Designing a nanobody against a YdhG-like protein

The target is a YdhG-like domain-containing protein from a Chloroflexota bacterium.

Target sequence: MAPTARRRTATTVATYIAALPADQARSLRRLRDTILATAPGGVTEVSYGVPGIRFPNGGRVHFGSRRGGLSLYAGHVSALFAHELTGFTIAGTTIHFTPDHELPIALIKRITRAVLARADERAATAKKRR

Starting nanobody, numbered sequentially rather than by an antibody scheme: QVQLQESGGGLVQAGGSLRLSCTASGRTFSIIVMGWFRQAPGKEREFVATVNWFADFTDYADSVKGRFTISRDNAKNTVYLQMNSLKPEDTAVYYCAAIDPDEKDDFLEFTYWGQGTQVTVSS

The predicted pose of the binder on its target:
């Protein structure tokens, strides 16, 4: 069967997660489901082999398994949460966590809303030129 | 800073094979995806293949699926592009590229680029 696109369904977020060790799979499902519940209209996608969620307003987050742990890639809004991320390793804008030391649900929700708010600001700025 | 160095380009007859290599050096800890792009004369740069740092996930442009294979050697910080069944249409400068999410607000943007290596496929 010849699929049509490079973003092709050979790898999906669901199949990516299912291939992980059980504890990592549960933790990433928790993260994914929290983000989707916070921001209706998000669509899961895999871009260059990296799972993520794209929102209708153009915002996006990515996440995955790396070097025996898990990562959330939320971009520069992560800096707004530096004090709340005490106890987690942050490399640049990347937030590292593990199945045994997960981000609190409330924090995931706030980070998600910050990603959406930044995307809304960018969209509003682009439209002001009209 | 990360530097990417390609090698392995050259002239080959249609139907032949080449293997490109790209070695990453410097602060490679943050890299999560490496890949290959190409640019033929007078055309825009186009995606060819990627592999993520987990090595379990690869992606290919439709035009190269089944002919090209991307792989990596973690110990050497090196990615390879095995190119089989080459066609004149594959003639291009091939660029190695890497995503470092710490350098760009757009996670999907390739941050680092090599200088390119020429691949010429004669008919």
């Amino acid at each position: 069967m010849a699929p049509t696109a490079r973003r092709r369904t050979a790898t999906t977020v669901a199949t990516y997660i299912a291939a992980l060790p059980a504890d990592q799979a549960r933790s990433l499902r928790r993260l994914r489901d929290t983000i989707l519940a916070t921001a209706p209209g998000g669509v899961t996608e895999v871009s260059y082999g990296v799972p993520g969620i794209r929102f209708p307003n153009g915002g996006r987050v990515h996440f995955g398994s790396r070097r025996g742990g898990l990562s959330l890639y939320a971009g520069h809004v992560s800096a707004l949460f530096a004090h709340e991320l005490t106890g987690f390793t942050i490399a640049g804008t990347t937030i590292h966590f593990t199945p045994d030391h997960e981000l609190p649900i409330a924090l995931i929700k706030r980070i998600t809303r910050a990603v959406l708010a930044r995307a809304d600001e960018r969209a509003a700025t682009a439209k002001k030129r009209r | 800073q990360v530097q990417l160095q390609e090698s392995g380009g050259g002239l080959v007859q249609a139907g032949g094979s080449l293997r490109l290599s790209c070695t990453a050096s410097g602060r490679t800890f943050s890299i999560i995806v490496m890949g290959w792009f190409r640019q033929a004369p007078g055309k825009e740069r186009e995606f060819v293949a990627t592999v993520n740092w987990f090595a379990d996930f690869t992606d290919y442009a439709d035009s190269v699926k089944g002919r090209f294979t991307i792989s990596r050697d973690n110990a050497k910080n090196t990615v390879y592009l095995q190119m089989n069944s080459l066609k004149p249409e594959d003639t291009a400068v091939y660029y190695c590229a890497a995503i470092d999410p710490d350098e760009k607000d757009d996670f999907l943007e390739f941050t680092y680029w090599g200088q390119g290596t020429q691949v010429t496929v004669s008919s």

Nothing here is measured: the structures and all effects on binding are computed predictions.

1. What happens when the binder's isoleucine 31 goes to leucine, phenylalanine 54 to isoleucine, phenylalanine 57 to leucine and leucine 108 to phenylalanine? Computed binding goes down. In CDR3, Phe108 reaches target Val50 and keeps His62 but gives up Ser47, Tyr48 and Arg60. In CDR2, Leu57 loses target Thr11. Binder Asp105 also loses its hydrogen bonds to target His76, so the cost may be spread widely. The starting design stays.

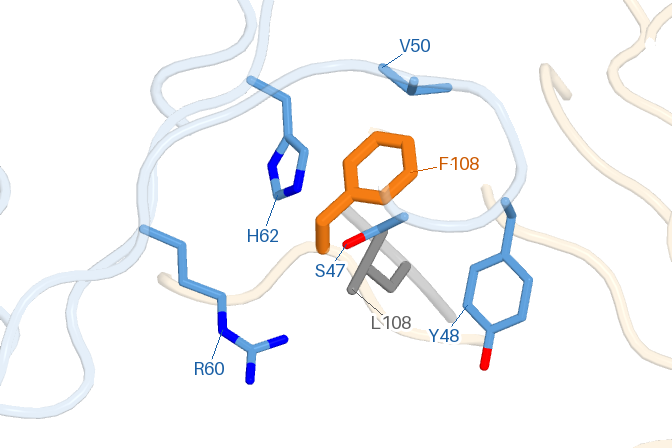
Leucine 108 to phenylalanine, with the old side chain gray, the new one orange, and target Tyr48, Val50, Arg60 and His62 blue. Only one of the repeated predictions is pictured each time, with dashes for its possible hydrogen bonds; the text counts only contacts that most of the models share.

2. How does the binder fare with aspartate 59 to asparagine, proline 101 to valine and phenylalanine 110 to glycine? It scores far below the start. No reliable pose emerges, so the old contacts are the only guide: in CDR3, Pro101 rests against target Tyr73 and Phe110 against target Tyr48. Losing proline's rigidity together with an aromatic ring plausibly loosens that loop.

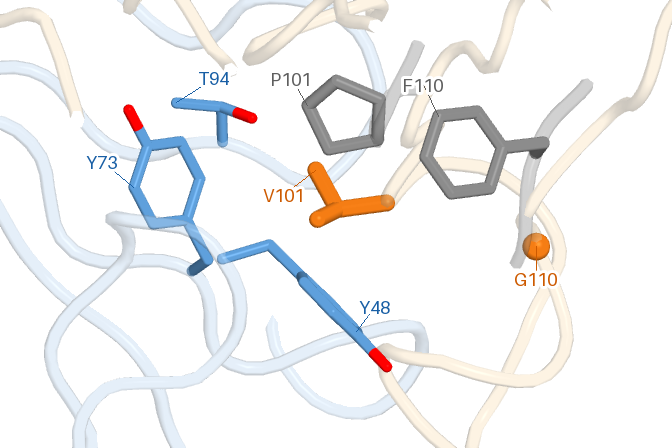
Proline 101 to valine and phenylalanine 110 to glycine, with target Tyr48, Tyr73 and Thr94.

3. What about isoleucine 31 to threonine, aspartate 59 to glutamate, aspartate 102 to glutamate and aspartate 106 to serine? The calculation disfavors them. Binder Glu59 gains a salt bridge with target Arg8, but Ser106 drops the one with target Arg60, and the longer Glu102 loses the hydrogen bond to target Thr94. The binder shifts, and CDR1 gives up contacts with target Arg66 and Arg67.

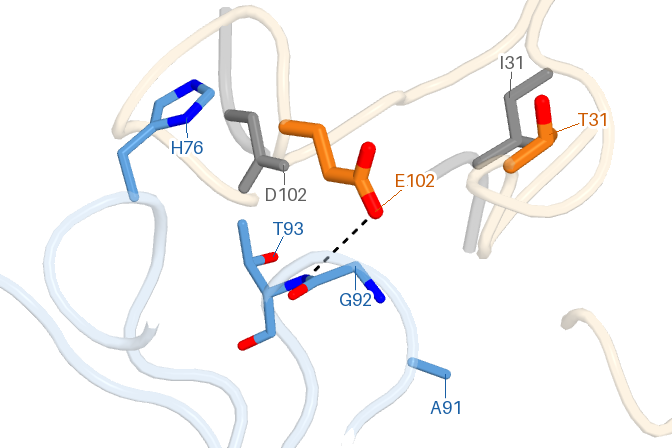
Aspartate 102 to glutamate and isoleucine 31 to threonine, with target His76, Gly92 and Thr93, the old binder overlaid on the new pose.

4. Where do isoleucine 31 to threonine, phenylalanine 54 to tyrosine and phenylalanine 57 to serine lead? They are predicted to weaken binding greatly, and the binder's placement is uncertain. In the starting CDR2, Phe54 lies against target Arg66, while Phe57 covers target Thr11 and Gly49. A small, polar serine probably cannot supply that cover.

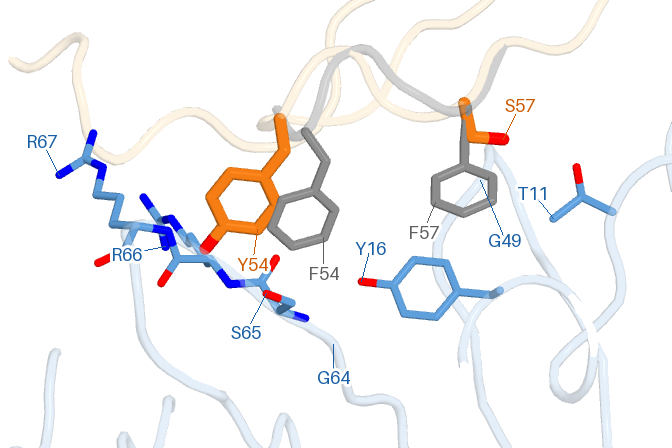
Phenylalanine 54 to tyrosine and phenylalanine 57 to serine, overlaid on the earlier pose with target Thr11, Gly49 and Arg66.

5. What comes of phenylalanine 57 to leucine, aspartate 59 to leucine and proline 101 to threonine? Computed binding falls sharply, with no dependable structure to inspect. Binder Asp59 has no stable contact to lose, so suspicion falls on removing the rings of Phe57 and Pro101, which meet target Gly49 and Tyr73 respectively.

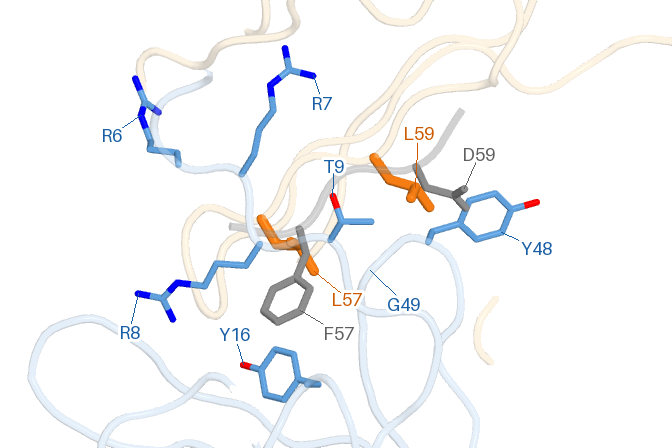
Phenylalanine 57 to leucine and aspartate 59 to leucine, with target Arg8, Tyr48 and Gly49.

6. Do phenylalanine 29 to leucine, isoleucine 31 to leucine and leucine 108 to isoleucine help or hurt? This round scores below the start, and its pose is unresolved. Originally, Phe29 in CDR1 leans on target Arg67, and Leu108 sits among target Ser47, Tyr48, Arg60 and His62. All the replacements remain hydrophobic, which suggests a problem of shape.

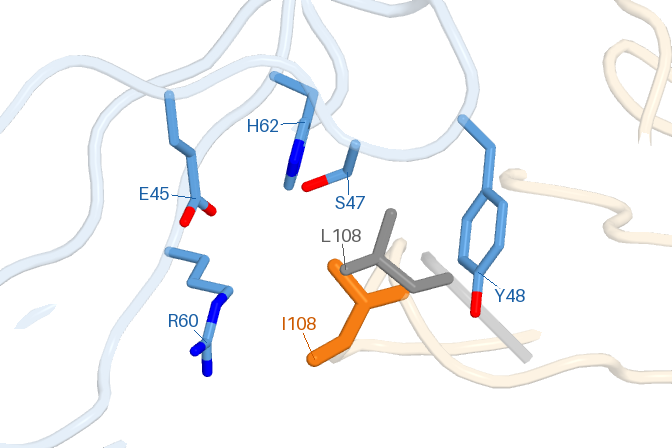
Leucine 108 to isoleucine, with target Ser47, Tyr48, Arg60 and His62.

7. What if phenylalanine 57 goes to histidine, aspartate 105 to glutamine and phenylalanine 110 to lysine? The set is strongly disfavored by the calculation and yields no trustworthy pose. Binder Asp105 forms salt bridges with target Arg118 and Arg122, which neutral glutamine cannot make. Lys110 also replaces the ring beside target Tyr48 with a positive charge, probably unwelcome on this arginine-rich surface.

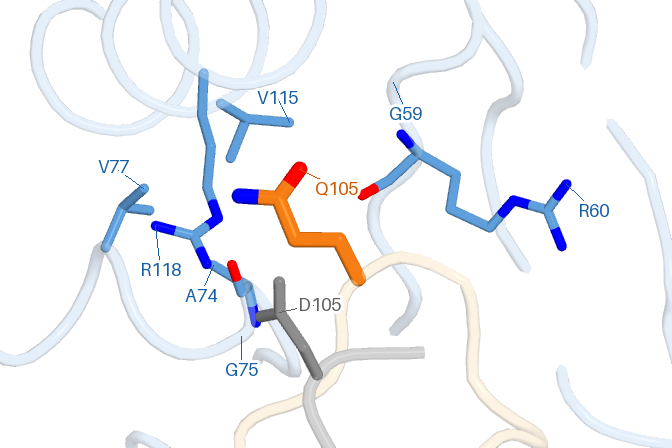
Aspartate 105 to glutamine, overlaid on the earlier pose with target Arg60, Gly75 and Arg118.

8. How do aspartate 106 to tryptophan, phenylalanine 107 to histidine and phenylalanine 110 to arginine play out? They score far below the best design so far, still the starting nanobody. The new geometry is uncertain, but CDR3 loses the acid paired with target Arg60 and the phenylalanines covering target Tyr48, Val50, His62 and Tyr73. Histidine and arginine may be too polar for that patch.

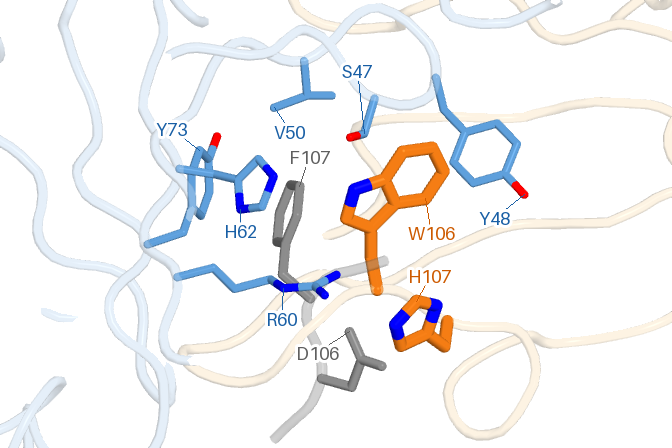
Aspartate 106 to tryptophan and phenylalanine 107 to histidine, overlaid on the earlier pose with target Val50, Arg60, His62 and Tyr73.

9. What follows from isoleucine 32 to glutamate, alanine 55 to valine, glutamate 103 to aspartate and aspartate 105 to glutamate? Computed binding goes up, and all four mutations are carried forward. In CDR1, Glu32 trades packing against target Arg66 for a hydrogen bond and packing with Tyr73. In CDR2, Val55 reaches target Tyr16 and Leu20, a hydrophobic contact that alanine lacks. The backbone of Asp103 gains a hydrogen bond to target Thr93, while Glu105 holds target His76 and Arg118 but lets go of Arg122. No single mutation can claim the gain.

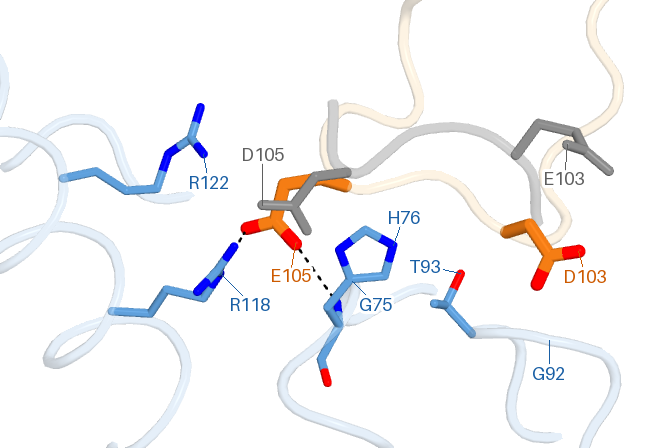
Aspartate 105 to glutamate and glutamate 103 to aspartate, with target His76, Thr93, Arg118 and Arg122.

10. On this new background, what do valine 55 to alanine, phenylalanine 57 to tyrosine and aspartate 59 to proline do? They are predicted to weaken binding severely, leaving no clear pose. Binder Phe57 now nestles among target Thr11, Tyr16, Val46 and Gly49, where an added hydroxyl may not fit. Trimming Val55 or constraining the CDR2 backbone with proline could also contribute.

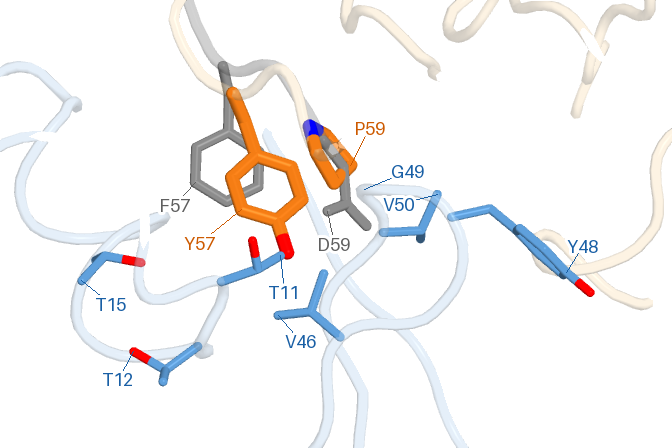
Phenylalanine 57 to tyrosine and aspartate 59 to proline, overlaid on the earlier pose with target Thr11, Val46, Tyr48 and Gly49.

11. And aspartate 59 to serine, aspartate 102 to leucine, aspartate 103 to serine and glutamate 105 to lysine? Computed binding goes down. Binder Leu102 still touches target Ala91 but forfeits a salt bridge with Arg66 and the hydrogen bond to Thr94. Lys105 loses the bridge to target Arg118, and binder Phe107 comes off target Val50 and His62. Removing acids that face arginines is a likely cause.

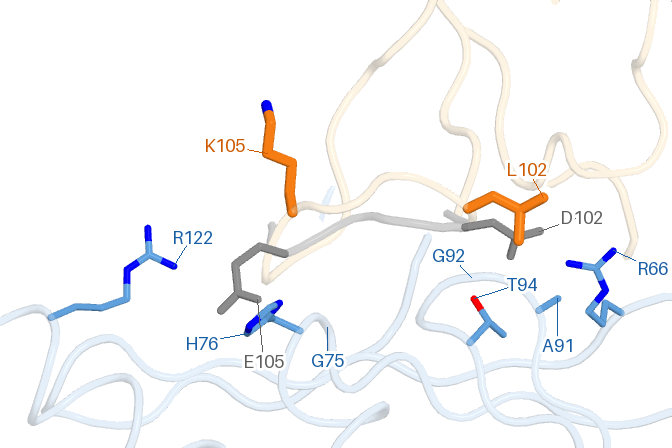
Glutamate 105 to lysine and aspartate 102 to leucine, with target Arg66, His76, Ala91 and Thr94.

12. How does the calculation treat phenylalanine 54 to serine, phenylalanine 57 to leucine and phenylalanine 110 to tyrosine? It disfavors them heavily and cannot place the binder reliably. CDR2 loses the ring lying against target Arg66 and Arg67 and the one beside target Tyr16 and Gly49. That may explain the drop, though the effect of binder Tyr110 cannot be separated.

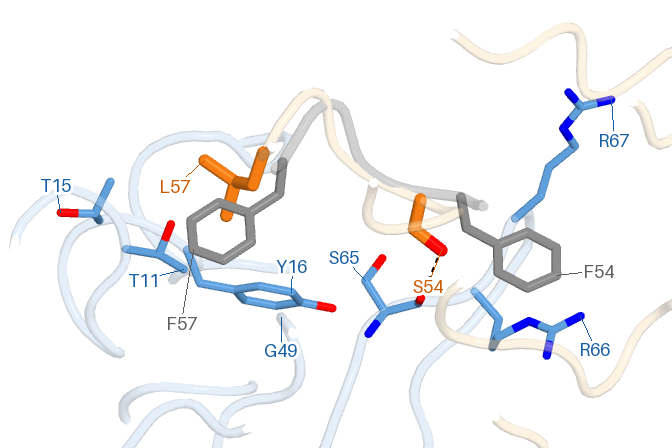
Phenylalanine 57 to leucine and phenylalanine 54 to serine, with target Tyr16, Gly49, Arg66 and Arg67.

13. What would you expect from aspartate 59 to asparagine, aspartate 102 to threonine and glutamate 105 to alanine? The round scores far below the best design so far. Binder Thr102 retains only target Ala91, and Ala105 only a backbone hydrogen bond with target His76. The salt bridges to target Arg66 and Arg118 vanish again, although the contacts do not explain why this drop is larger than in round 11.

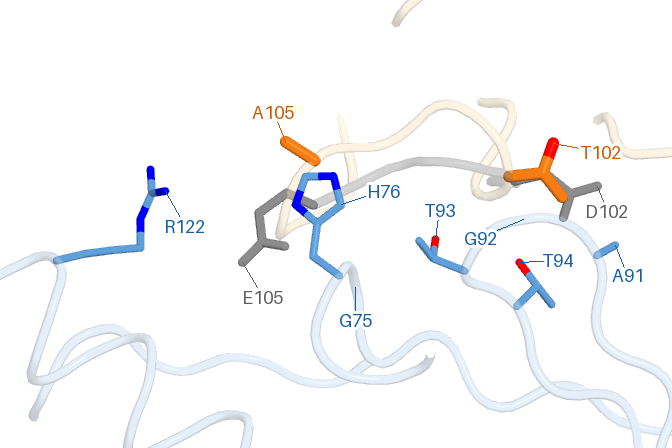
Glutamate 105 to alanine and aspartate 102 to threonine, with target His76, Ala91 and Thr94.

14. Which way do phenylalanine 29 to serine, lysine 104 to glycine and aspartate 106 to serine move things? They are predicted to strengthen binding and are kept. Ser29 loses a backbone hydrogen bond to target Arg67, while Gly104 preserves one to target Thr93. Unlike in round 3, Asp106 has no salt bridge to give up. The binder repositions: its Val33 and Asn52 gain contacts with target Tyr48 as its Phe47 and Thr50 lose theirs. Glycine's flexibility may help CDR3 settle, but the contacts offer no clear cause.

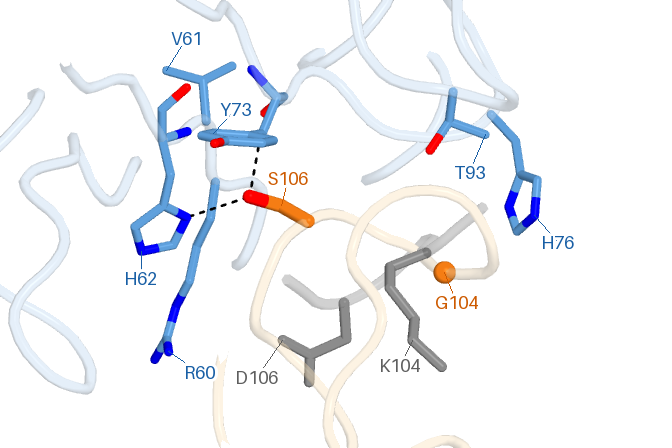
Lysine 104 to glycine and aspartate 106 to serine, with target Arg60, His76 and Thr93.

15. What results from aspartate 56 to asparagine, leucine 108 to serine and phenylalanine 110 to tryptophan? The combination is favored by the calculation and becomes the best design so far. Trp110 keeps the packing against target Tyr48 and adds a hydrogen bond, something its indole can offer and a phenyl ring cannot. Binder Glu109 gains a salt bridge with target Arg122. These gains seem to outweigh Asn56 leaving target Arg7 and Ser108 merely grazing target Arg60.

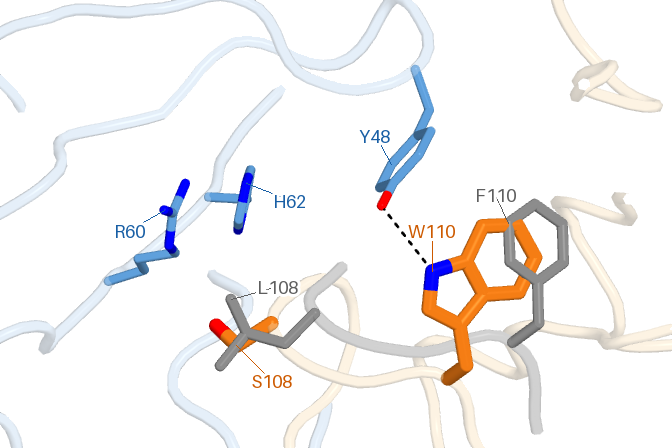
Leucine 108 to serine and phenylalanine 110 to tryptophan, with target Tyr48, Arg60 and His62.

16. What about valine 33 to tryptophan, asparagine 52 to leucine, aspartate 102 to serine and tryptophan 110 to phenylalanine? Computed binding drops steeply, no convincing pose appears, and the mutations are discarded. Binder Val33, Asn52 and Trp110 all meet target Tyr48, so crowding and lost hydrogen bonds there are plausible causes. Ser102 may also loosen the hold on target Ala91, Thr93 and Thr94.

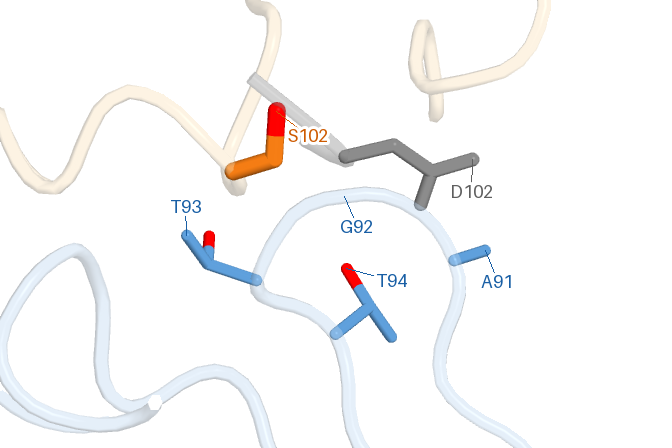
Aspartate 102 to serine, with target Ala91, Gly92, Thr93 and Thr94.

The best design overall combines the mutations of rounds 9, 14 and 15. Its computed binding is far above the start's, and its interface is predicted with confidence.

Final sequence: QVQLQESGGGLVQAGGSLRLSCTASGRTSSIEVMGWFRQAPGKEREFVATVNWFVNFTDYADSVKGRFTISRDNAKNTVYLQMNSLKPEDTAVYYCAAIDPDDGESFSEWTYWGQGTQVTVSS

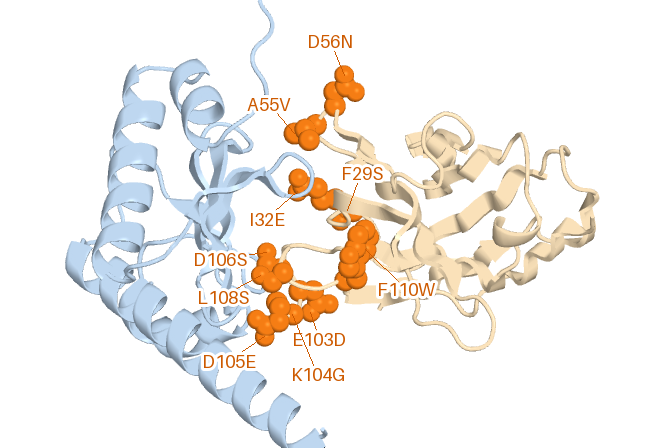
The final complex, with the target pale blue, the binder pale orange and side chains that differ from the start as orange spheres.

What does this target want from a binder? The predictions favor surrounding target Tyr48 with compact side chains at binder Val33, Thr50 and Ile99, aromatic rings at Phe57 and Trp110, and a hydrogen bond from Asn52. Binder Val55 and Phe57 cover neighboring target Gly49. In CDR3, they favor rigid Pro101 against target Tyr73 and hydrophobic Phe107 across target Val50, His62 and Tyr73.

Around that core, the predictions favor well-placed acids: binder Glu32, Glu105 and Glu109 pair with target Arg66, Arg118 and Arg122 respectively, and binder Asp102 hydrogen-bonds to the target loop at Thr93 and Thr94. Small residues are accepted at binder positions 29, 104, 106 and 108.

The calculation disfavors every combination that removes the acid at binder position 105, replaces Phe54, Phe57, Pro101, Asp102 or Phe107, or puts glycine or a positive charge at 110. Because mutations always come in groups, these preferences remain inferences about each position.